# Shaping a nanobody against a Nitrososphaerota formyltransferase family protein

The target is a formyltransferase family protein from Nitrososphaerota, possibly a single domain of it. Its binding site combines helices, strands and loops. All effects on binding described here, like the structures behind them, come from a structure prediction model and not from experiments.

Target sequence: MKYVLCAHRDWAKKLFVKLSKKYKSFILLENPKTLTFSYLEQIQPKYIFFPDWSWIIPSKIVNTFSCVCIHESNLPKFRGGSPLQNQIIRGITKTKSTAFIMNEKLDSGDILLQKDLSLEGSIDEIFDRMIENDFKIISEIINGKFSRRKQNGHPTVFKRRLPEQSELKNLNFSKLYLYNFIRMLSDPYPNAFIKIGKRKIVFKNANFDGKNLHCEVSIE

Starting nanobody: QVQLQESGGGLVQAGGSLRLSCAASGNTSGIVLMGWYRQAPGKEREFVASIISTGETNYADSVKGRFTISRDNAKNTVYLQMNSLKPEDTAVYYCAVRVNLSSRTPLRARYWGQGTQVTVSS

Backbone model:
């Protein structure tokens, strides 16, 4: 019995390591060029999981294999790219890890499982919660512990954030907004920055104590 | 609950041809892919060819240009025309399908035939 995990960020590779300790038959695909119809037919996976995948998946793969995506929102809200950032910047602190069946439409397939996901703290703390949620979700799906339902409600769709969108034009925002903006763009995301003259001040490691916002900066 | 009935295997000389057939019966309305795999003694089962419901085909590199997969949708039957056969093509050939079982599972389950022996002598 073989399973495929399609993932490219470090947190999702840590998820693969955790899964591989429990399931010896997991295969990691990190590169979209290795995700081919011919390869999948050769290895015959029972499930293909996408906890972290930034590329379009060919229709014939999605329509032929058992493809399951895990998305960090309460679907149908926040379909599309950068779900963590698009929610955090809007002040959302509680969301879902949602596993759903992939089809040809963006993030619109039937939901299999959801687990609560806190968006508080650093990006690394959020990634740790995502690893734990996704490990449980994938394990439950493999063991047949899920219930399939259509997504209900009015969807919202957002584009993936671009590096240019990490620029703060000024600091005329609440301290809470600045805290969210900086922390959500910590590594591996394009870090928050402001341009002053010919220099770029890059913001890192934000901490907000309710009164003052503290962070580290690099001047480039 | 799909049953697969394979036919057409046998012994053939190198350079010869064979045509394999596989008829699917039972709950066939959810079939999304039909294909052929093969297993030589002491080796793992390997992909040979497949055809999806839209008619698009895929082939292993080792058989491209020699093998042709086709499908008769009315009969739920898949064919493998094997030309220019080589001793390396000697294997048990398995028909396989992928099926959407129901609206309650994401699983596209695989069903396998019993296999048919193809032997290519030099």
């Amino acid at each position: 019995m073989k399973y495929v995990l399609c993932a490219h960020r470090d947190w999702a590779k840590k998820l693969f390591v955790k899964l591989s300790k429990k399931y010896k038959s997991f295969i990691l695909l990190e590169n979209p060029k290795t995700l081919t119809f011919s390869y999948l037919e050769q290895i015959q996976p029972k499930y293909i999981f996408f906890p972290d995948w930034s590329w379009i998946i060919p229709s014939k793969i999605v329509n032929t294999f058992s493809c399951v995506c895990i998305h960090e929102s309460n679907l149908p809200k926040f379909r599309g790219g950068s779900p963590l950032q698009n929610q955090i910047i809007r002040g959302i602190t509680k969301t879902k890890s949602t596993a759903f069946i992939m089809n040809e439409k963006l993030d619109s397939g039937d939901i299999l499982l959801q687990k609560d996901l806190s968006l508080e703290g650093s990006i690394d703390e959020i990634f740790d919660r995502m690893i734990e949620n996704d490990f449980k979700i994938i394990s439950e799906i493999i063991n047949g512990k899920f219930s399939r339902r259509k997504q209900n409600g009015h969807p919202t769709v957002f584009k993936r954030r671009l590096p240019e969108q990490s620029e703060l034009k000024n600091l005329n925002f609440s301290k809470l907004y600045l805290y969210n903006f900086i922390r959500m763009l910590s590594d591996p995301y394009p870090n928050a920055f402001i341009k002053i003259g010919k220099r770029k001040i890059v913001f890192k490691n934000a901490n907000f104590d309710g009164k003052n916002l503290h962070c580290e900066v690099s001047i480039e | 609950q799909v049953q697969l009935q394979e036919s057409g295997g046998g012994l053939v000389q190198a350079g010869g041809s064979l045509r394999l057939s596989c008829a699917a019966s039972g709950n066939t309305s959810g079939i999304v892919l039909m294909g052929w795999y093969r297993q030589a003694p002491g080796k793992e089962r390997e992909f040979v060819a497949s055809i999806i419901s839209t008619g698009e085909t895929n082939y292993a590199d080792s058989v491209k240009g020699r093998f042709t997969i086709s499908r008769d949708n009315a009969k739920n039957t898949v064919y493998l025309q094997m030309n220019s056969l080589k001793p390396e093509d000697t294997a048990v050939y398995y028909c396989a399908v992928r099926v959407n079982l129901s609206s309650r599972t994401p699983l596209r389950a695989r069903y396998w035939g019993q296999g048919t022996q193809v032997t290519v002598s030099s």

Numbering runs sequentially along each chain and follows no antibody scheme. At the start, the nanobody's framework and first two binding loops, CDR1 and CDR2, face the helical region around target F37, E41 and K60. The third loop, CDR3, extends across target Q44, F65 and Y47 to R148. Each variant is made from the running best, initially this design, and compared with it.

## 1. E56D

Binder E56, in CDR2, rests against target K60 and forms a salt bridge with it. With aspartate here, computed binding hardly moves, and E56 stays. The shorter side chain has no stable target contact, which suggests that the salt bridge contributes little.

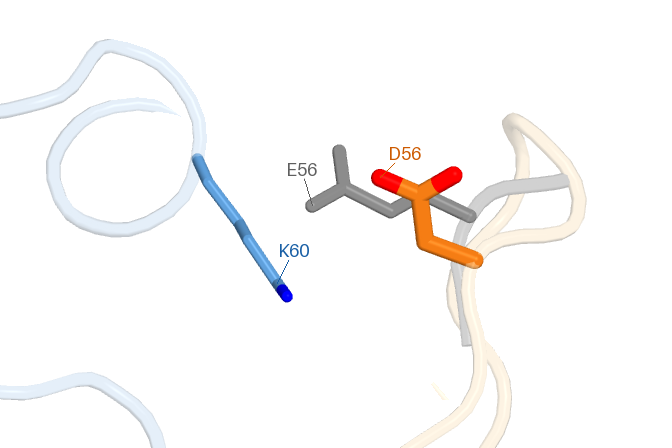
E56D near target K60, with the old side chain in gray, the new one in orange and target residues in blue. Here and below, any dashes link polar atoms that lie close in one sampled model; the text counts only contacts that most of the models share.

## 2. I52L

Binder I52, also in CDR2, lies against target F37. Its isomer leucine is predicted to be harmless but no improvement, so it is not kept. L52 leans on target K60 instead, perhaps trading one nonpolar contact for a comparable one.

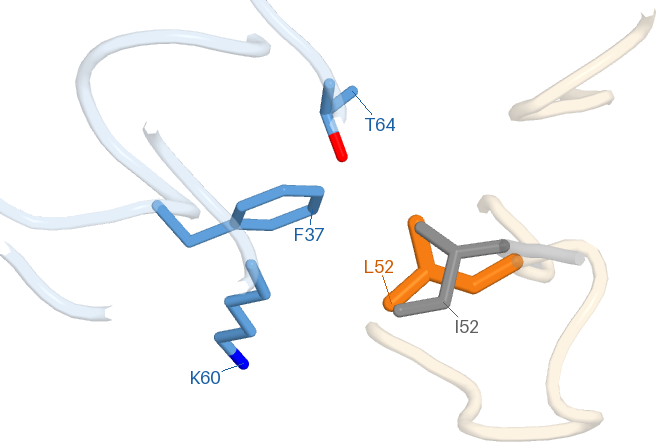
I52L with target F37, K60 and T64.

## 3. L107F

In CDR3, binder L107 contacts target K46 and Y47. Predicted affinity rises with phenylalanine, and this variant becomes the running best.

The ring sits among target Y47, S66, C67, V68 and I101, while the residue's backbone hydrogen-bonds to S66. The loop also adjusts: backbone hydrogen bonds to target R148 pass from binder S103 and T105 to L101 and S102. A broad aromatic side chain probably fills this largely hydrophobic patch more fully.

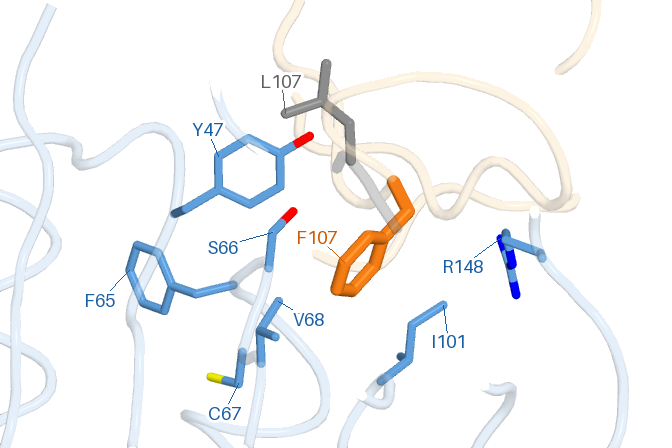
L107F with target residues including Y47, S66, C67, V68 and I101.

## 4. I52H

Binder I52, the neighbor of target F37, now becomes histidine. The variant scores far below the running best and is dropped. No reliable binding arrangement emerges, so there are no new contacts to interpret. Since leucine is tolerated, a polar ring may be a poor substitute for an aliphatic side chain here.

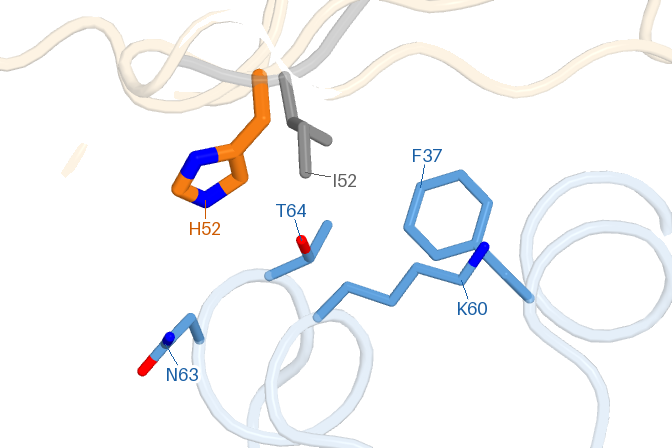
I52H with target F37, K60, N63 and T64.

## 5. S50W

In the running best, CDR2 residue S50 only grazes target F37 and E41. Tryptophan is predicted to be very harmful, and serine stays. The nanobody can no longer be placed with confidence, plausibly because the bulky indole does not fit. Light contact need not mean spare room.

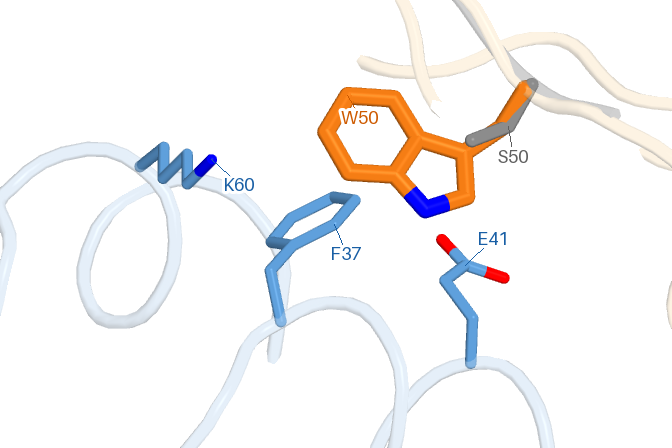
S50W, overlaid on the earlier design's pose, with target F37, E41 and K60.

## 6. R108Q

Binder R108, in CDR3, hydrogen-bonds to the backbone of target V62 and N63, lies along N63 through S66, and bonds to S66 through its own backbone. Computed binding goes down sharply with glutamine, so arginine is retained. The modelled complex becomes uncertain. Glutamine likely lacks the reach and the charged hydrogen-bond donors needed to engage those backbone carbonyls.

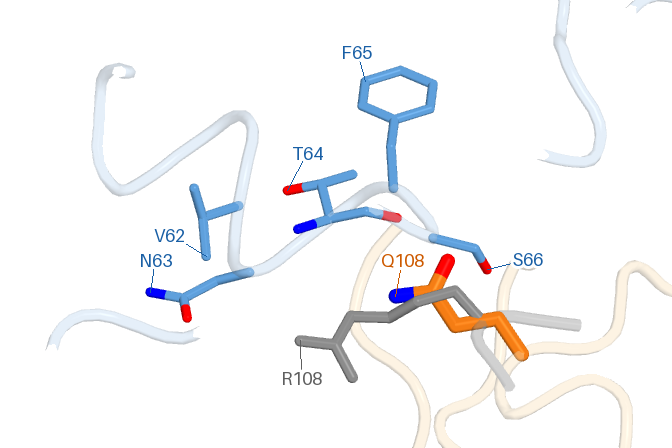
R108Q beside target residues V62 through S66.

## 7. P106E

CDR3 residue P106 currently rests on target K46 and Y47. The predicted effect of glutamate is positive, and the mutation joins L107F in the running best.

E106 itself only brushes target F146 and R148. Around it, binder R104 gains hydrogen bonds to target S147 and R148, and binder F107 exchanges target C67 for L112. Binder S102 loses its bond to R148, and T105 eases off F146. Removing proline's constraint may let the loop settle differently, and a negative charge near R148 may also help.

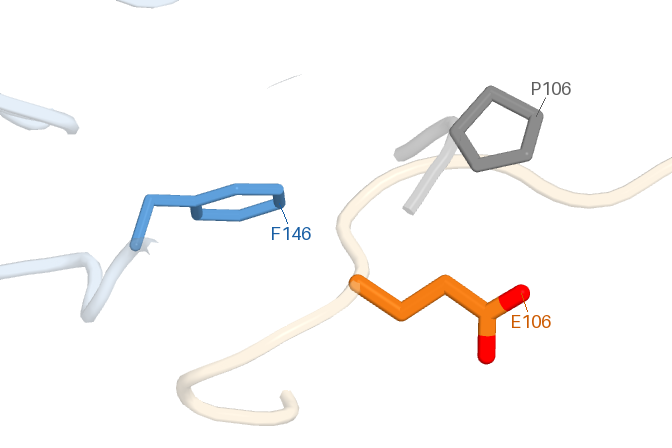
P106E near target F146, with the old binder overlaid on the new pose.

## 8. T105N

Binder T105, in CDR3, makes only slight contact with target F146. Asparagine scores level with the running best and is not adopted. N105 hydrogen-bonds to the F146 backbone, but binder R104 loses its bond to target S147, so the changes may cancel.

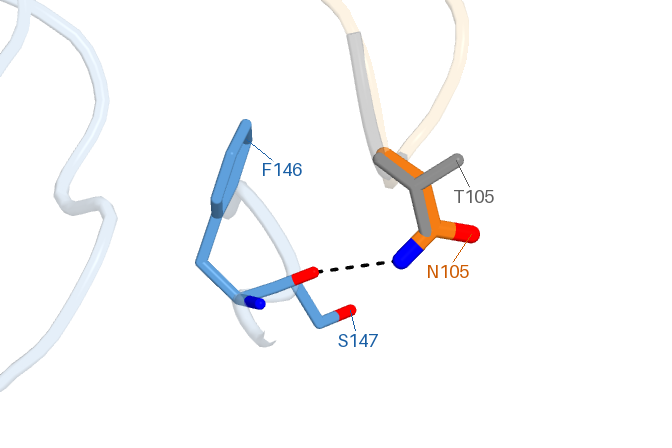
T105N with target F146 and S147.

## 9. F107L

Binder F107 now touches target Y47, S66, V68, I101, L112 and R148. On returning to leucine, predicted affinity falls, so phenylalanine stays. Leucine reaches most of the same residues, losing V68 and adding target F146. The ring's advantage apparently persists in the altered loop.

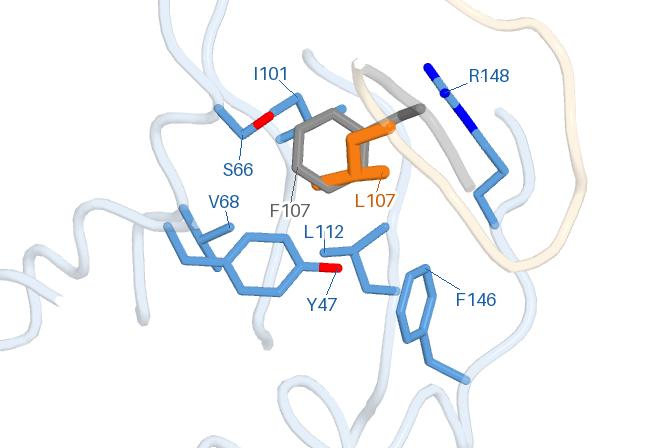
F107L with target residues including Y47, V68, I101 and F146.

## 10. F107M

Methionine next replaces binder F107 in the patch around target Y47, V68 and I101. Computed binding goes down, and the running best is unchanged. M107 keeps those partners and swaps target R148 for F146. Touching similar residues is evidently not enough: a flat, rigid ring probably fits better than a flexible chain.

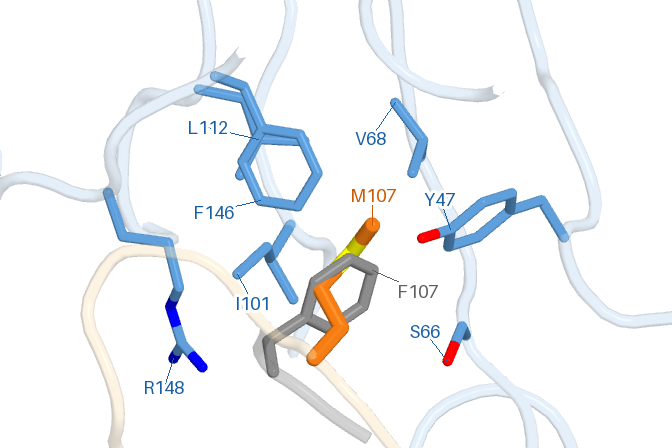
F107M with target residues including Y47, V68, I101 and L112.

## 11. E106Y

Binder E106, at the fringe of target F146 and R148, becomes tyrosine. The predicted effect is strongly negative, and glutamate remains.

Y106 scarcely meets R148. Binder F107 loses contact with target L112 and R148, and binder R108 loses a hydrogen bond to the backbone of target T64. Added bulk or lost charge may unsettle the loop, though these contacts do not fully explain so large a drop.

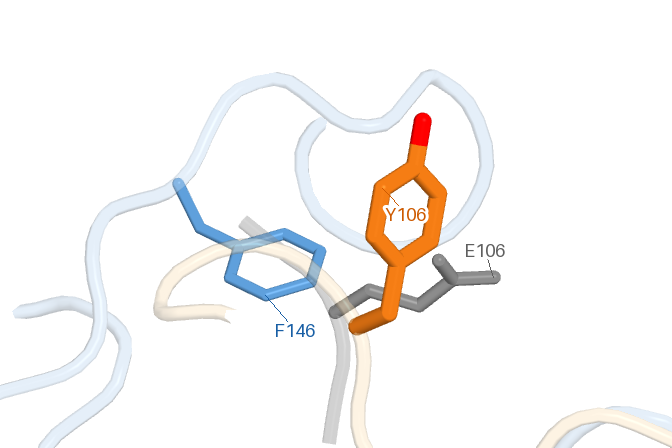
E106Y near target F146.

## 12. E56D and N58T

Two CDR2 residues change together. Binder E56 forms the salt bridge to target K60, while binder N58 lies against target F37 and hydrogen-bonds to S38. The pair is predicted to be helpful, and both mutations are carried forward.

D56 hardly reaches K60, and T58 nestles against F37 and S38. Threonine's methyl group may suit that surface. E56D alone makes little difference in variant 1, but N58T is never tested separately, so the gain belongs to the pair.

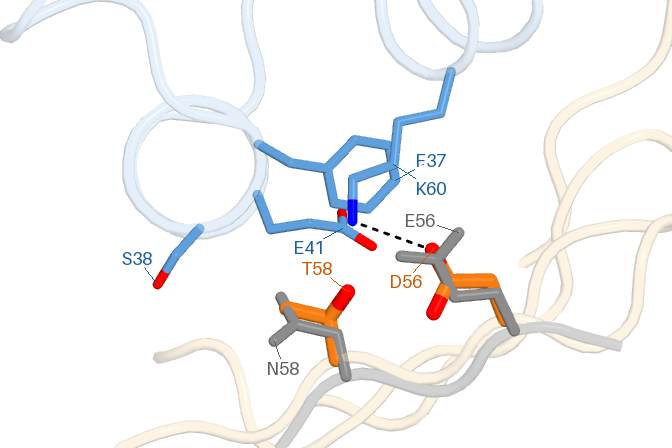
E56D and N58T with target F37, S38, E41 and K60.

## 13. T105N

Binder T105, still just skimming target F146, becomes asparagine in the updated running best. Predicted affinity holds steady, and threonine is kept. N105 makes only glancing contact with target G144 and F146, consistent with a peripheral position.

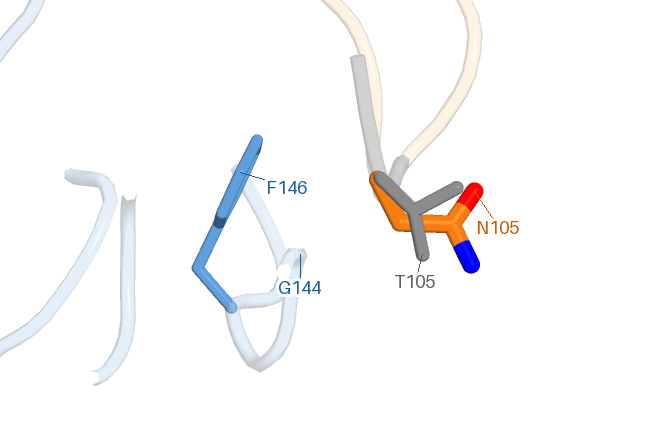
T105N with target G144 and F146.

## 14. R110H

CDR3 residue R110 presses against target Q44 and hydrogen-bonds to it. Histidine leaves computed binding about the same and is not taken up. H110 preserves both interactions, which probably explains the tolerance. New contacts from binder T58 to target K60 and from binder W112 to Q44 bring no evident benefit.

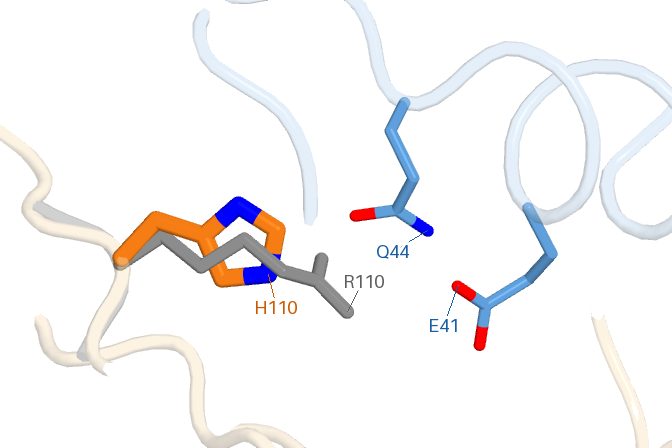
R110H with target E41 and Q44.

## 15. S102R

Binder S102, in CDR3, lightly touches target R148. The predicted effect of arginine is neutral, so serine stays. R102 is just as loosely engaged, although binder R108 loses its bond to the backbone of target T64. The new charge can presumably point into solvent.

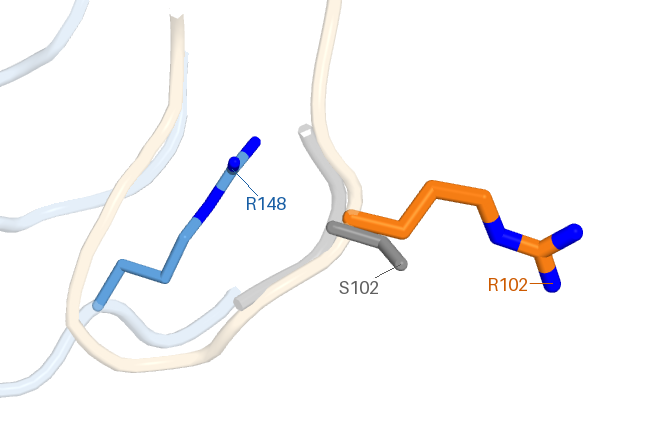
S102R near target R148.

## 16. D56K

Binder D56, in marginal contact with target K60, becomes lysine. Predicted affinity falls steeply, and aspartate is retained. K56 finds no lasting partner, although binder T58 gains a hydrogen bond to K60. Repulsion between the lysines is a plausible cause: a close salt bridge seems dispensable here, yet the sign of the charge may still matter.

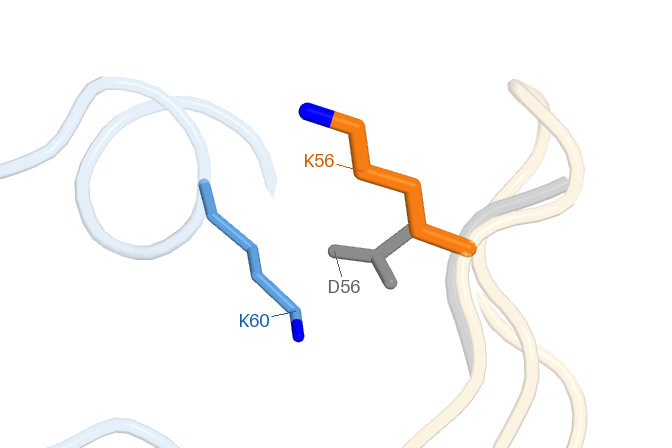
D56K near target K60.

## What the predictions favor

The overall best is variant 12, which carries E56D, N58T, P106E and L107F. It scores far above the starting design, and its interface is predicted with confidence.

Final nanobody: QVQLQESGGGLVQAGGSLRLSCAASGNTSGIVLMGWYRQAPGKEREFVASIISTGDTTYADSVKGRFTISRDNAKNTVYLQMNSLKPEDTAVYYCAVRVNLSSRTEFRARYWGQGTQVTVSS

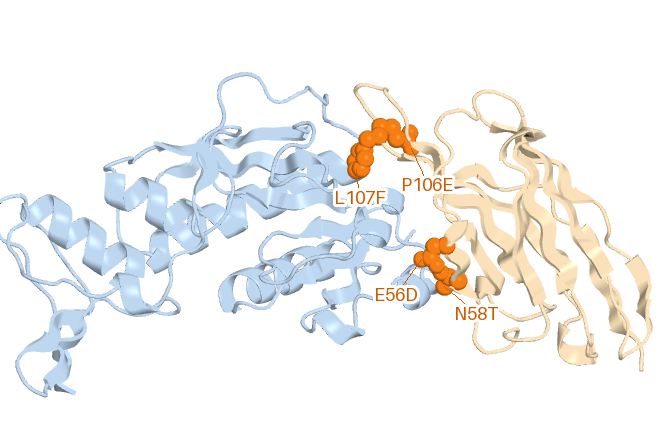
The final complex, with the target in pale blue, the binder in pale orange and side chains that differ from the start as orange spheres.

In CDR3, the predictions favor phenylalanine at 107, against target Y47, V68 and I101, and arginine at 108, bonding to the target backbone from V62 to F65. Glutamate is preferred at binder position 106 despite little direct contact. The backbones of binder L101 and R104 hold target R148, while position 110 can engage target Q44 with either arginine or histidine.

On the helical side, binder L33, I52 and T58 cover target F37, and binder Y37 and S50 hydrogen-bond to target E41. The favored CDR2 has a small residue at 50, an aliphatic one at 52, and aspartate at 56 paired with threonine at 58.

The predictions argue against giving the binder tryptophan at 50, histidine at 52, lysine at 56, tyrosine at 106, leucine or methionine at 107, or glutamine at 108.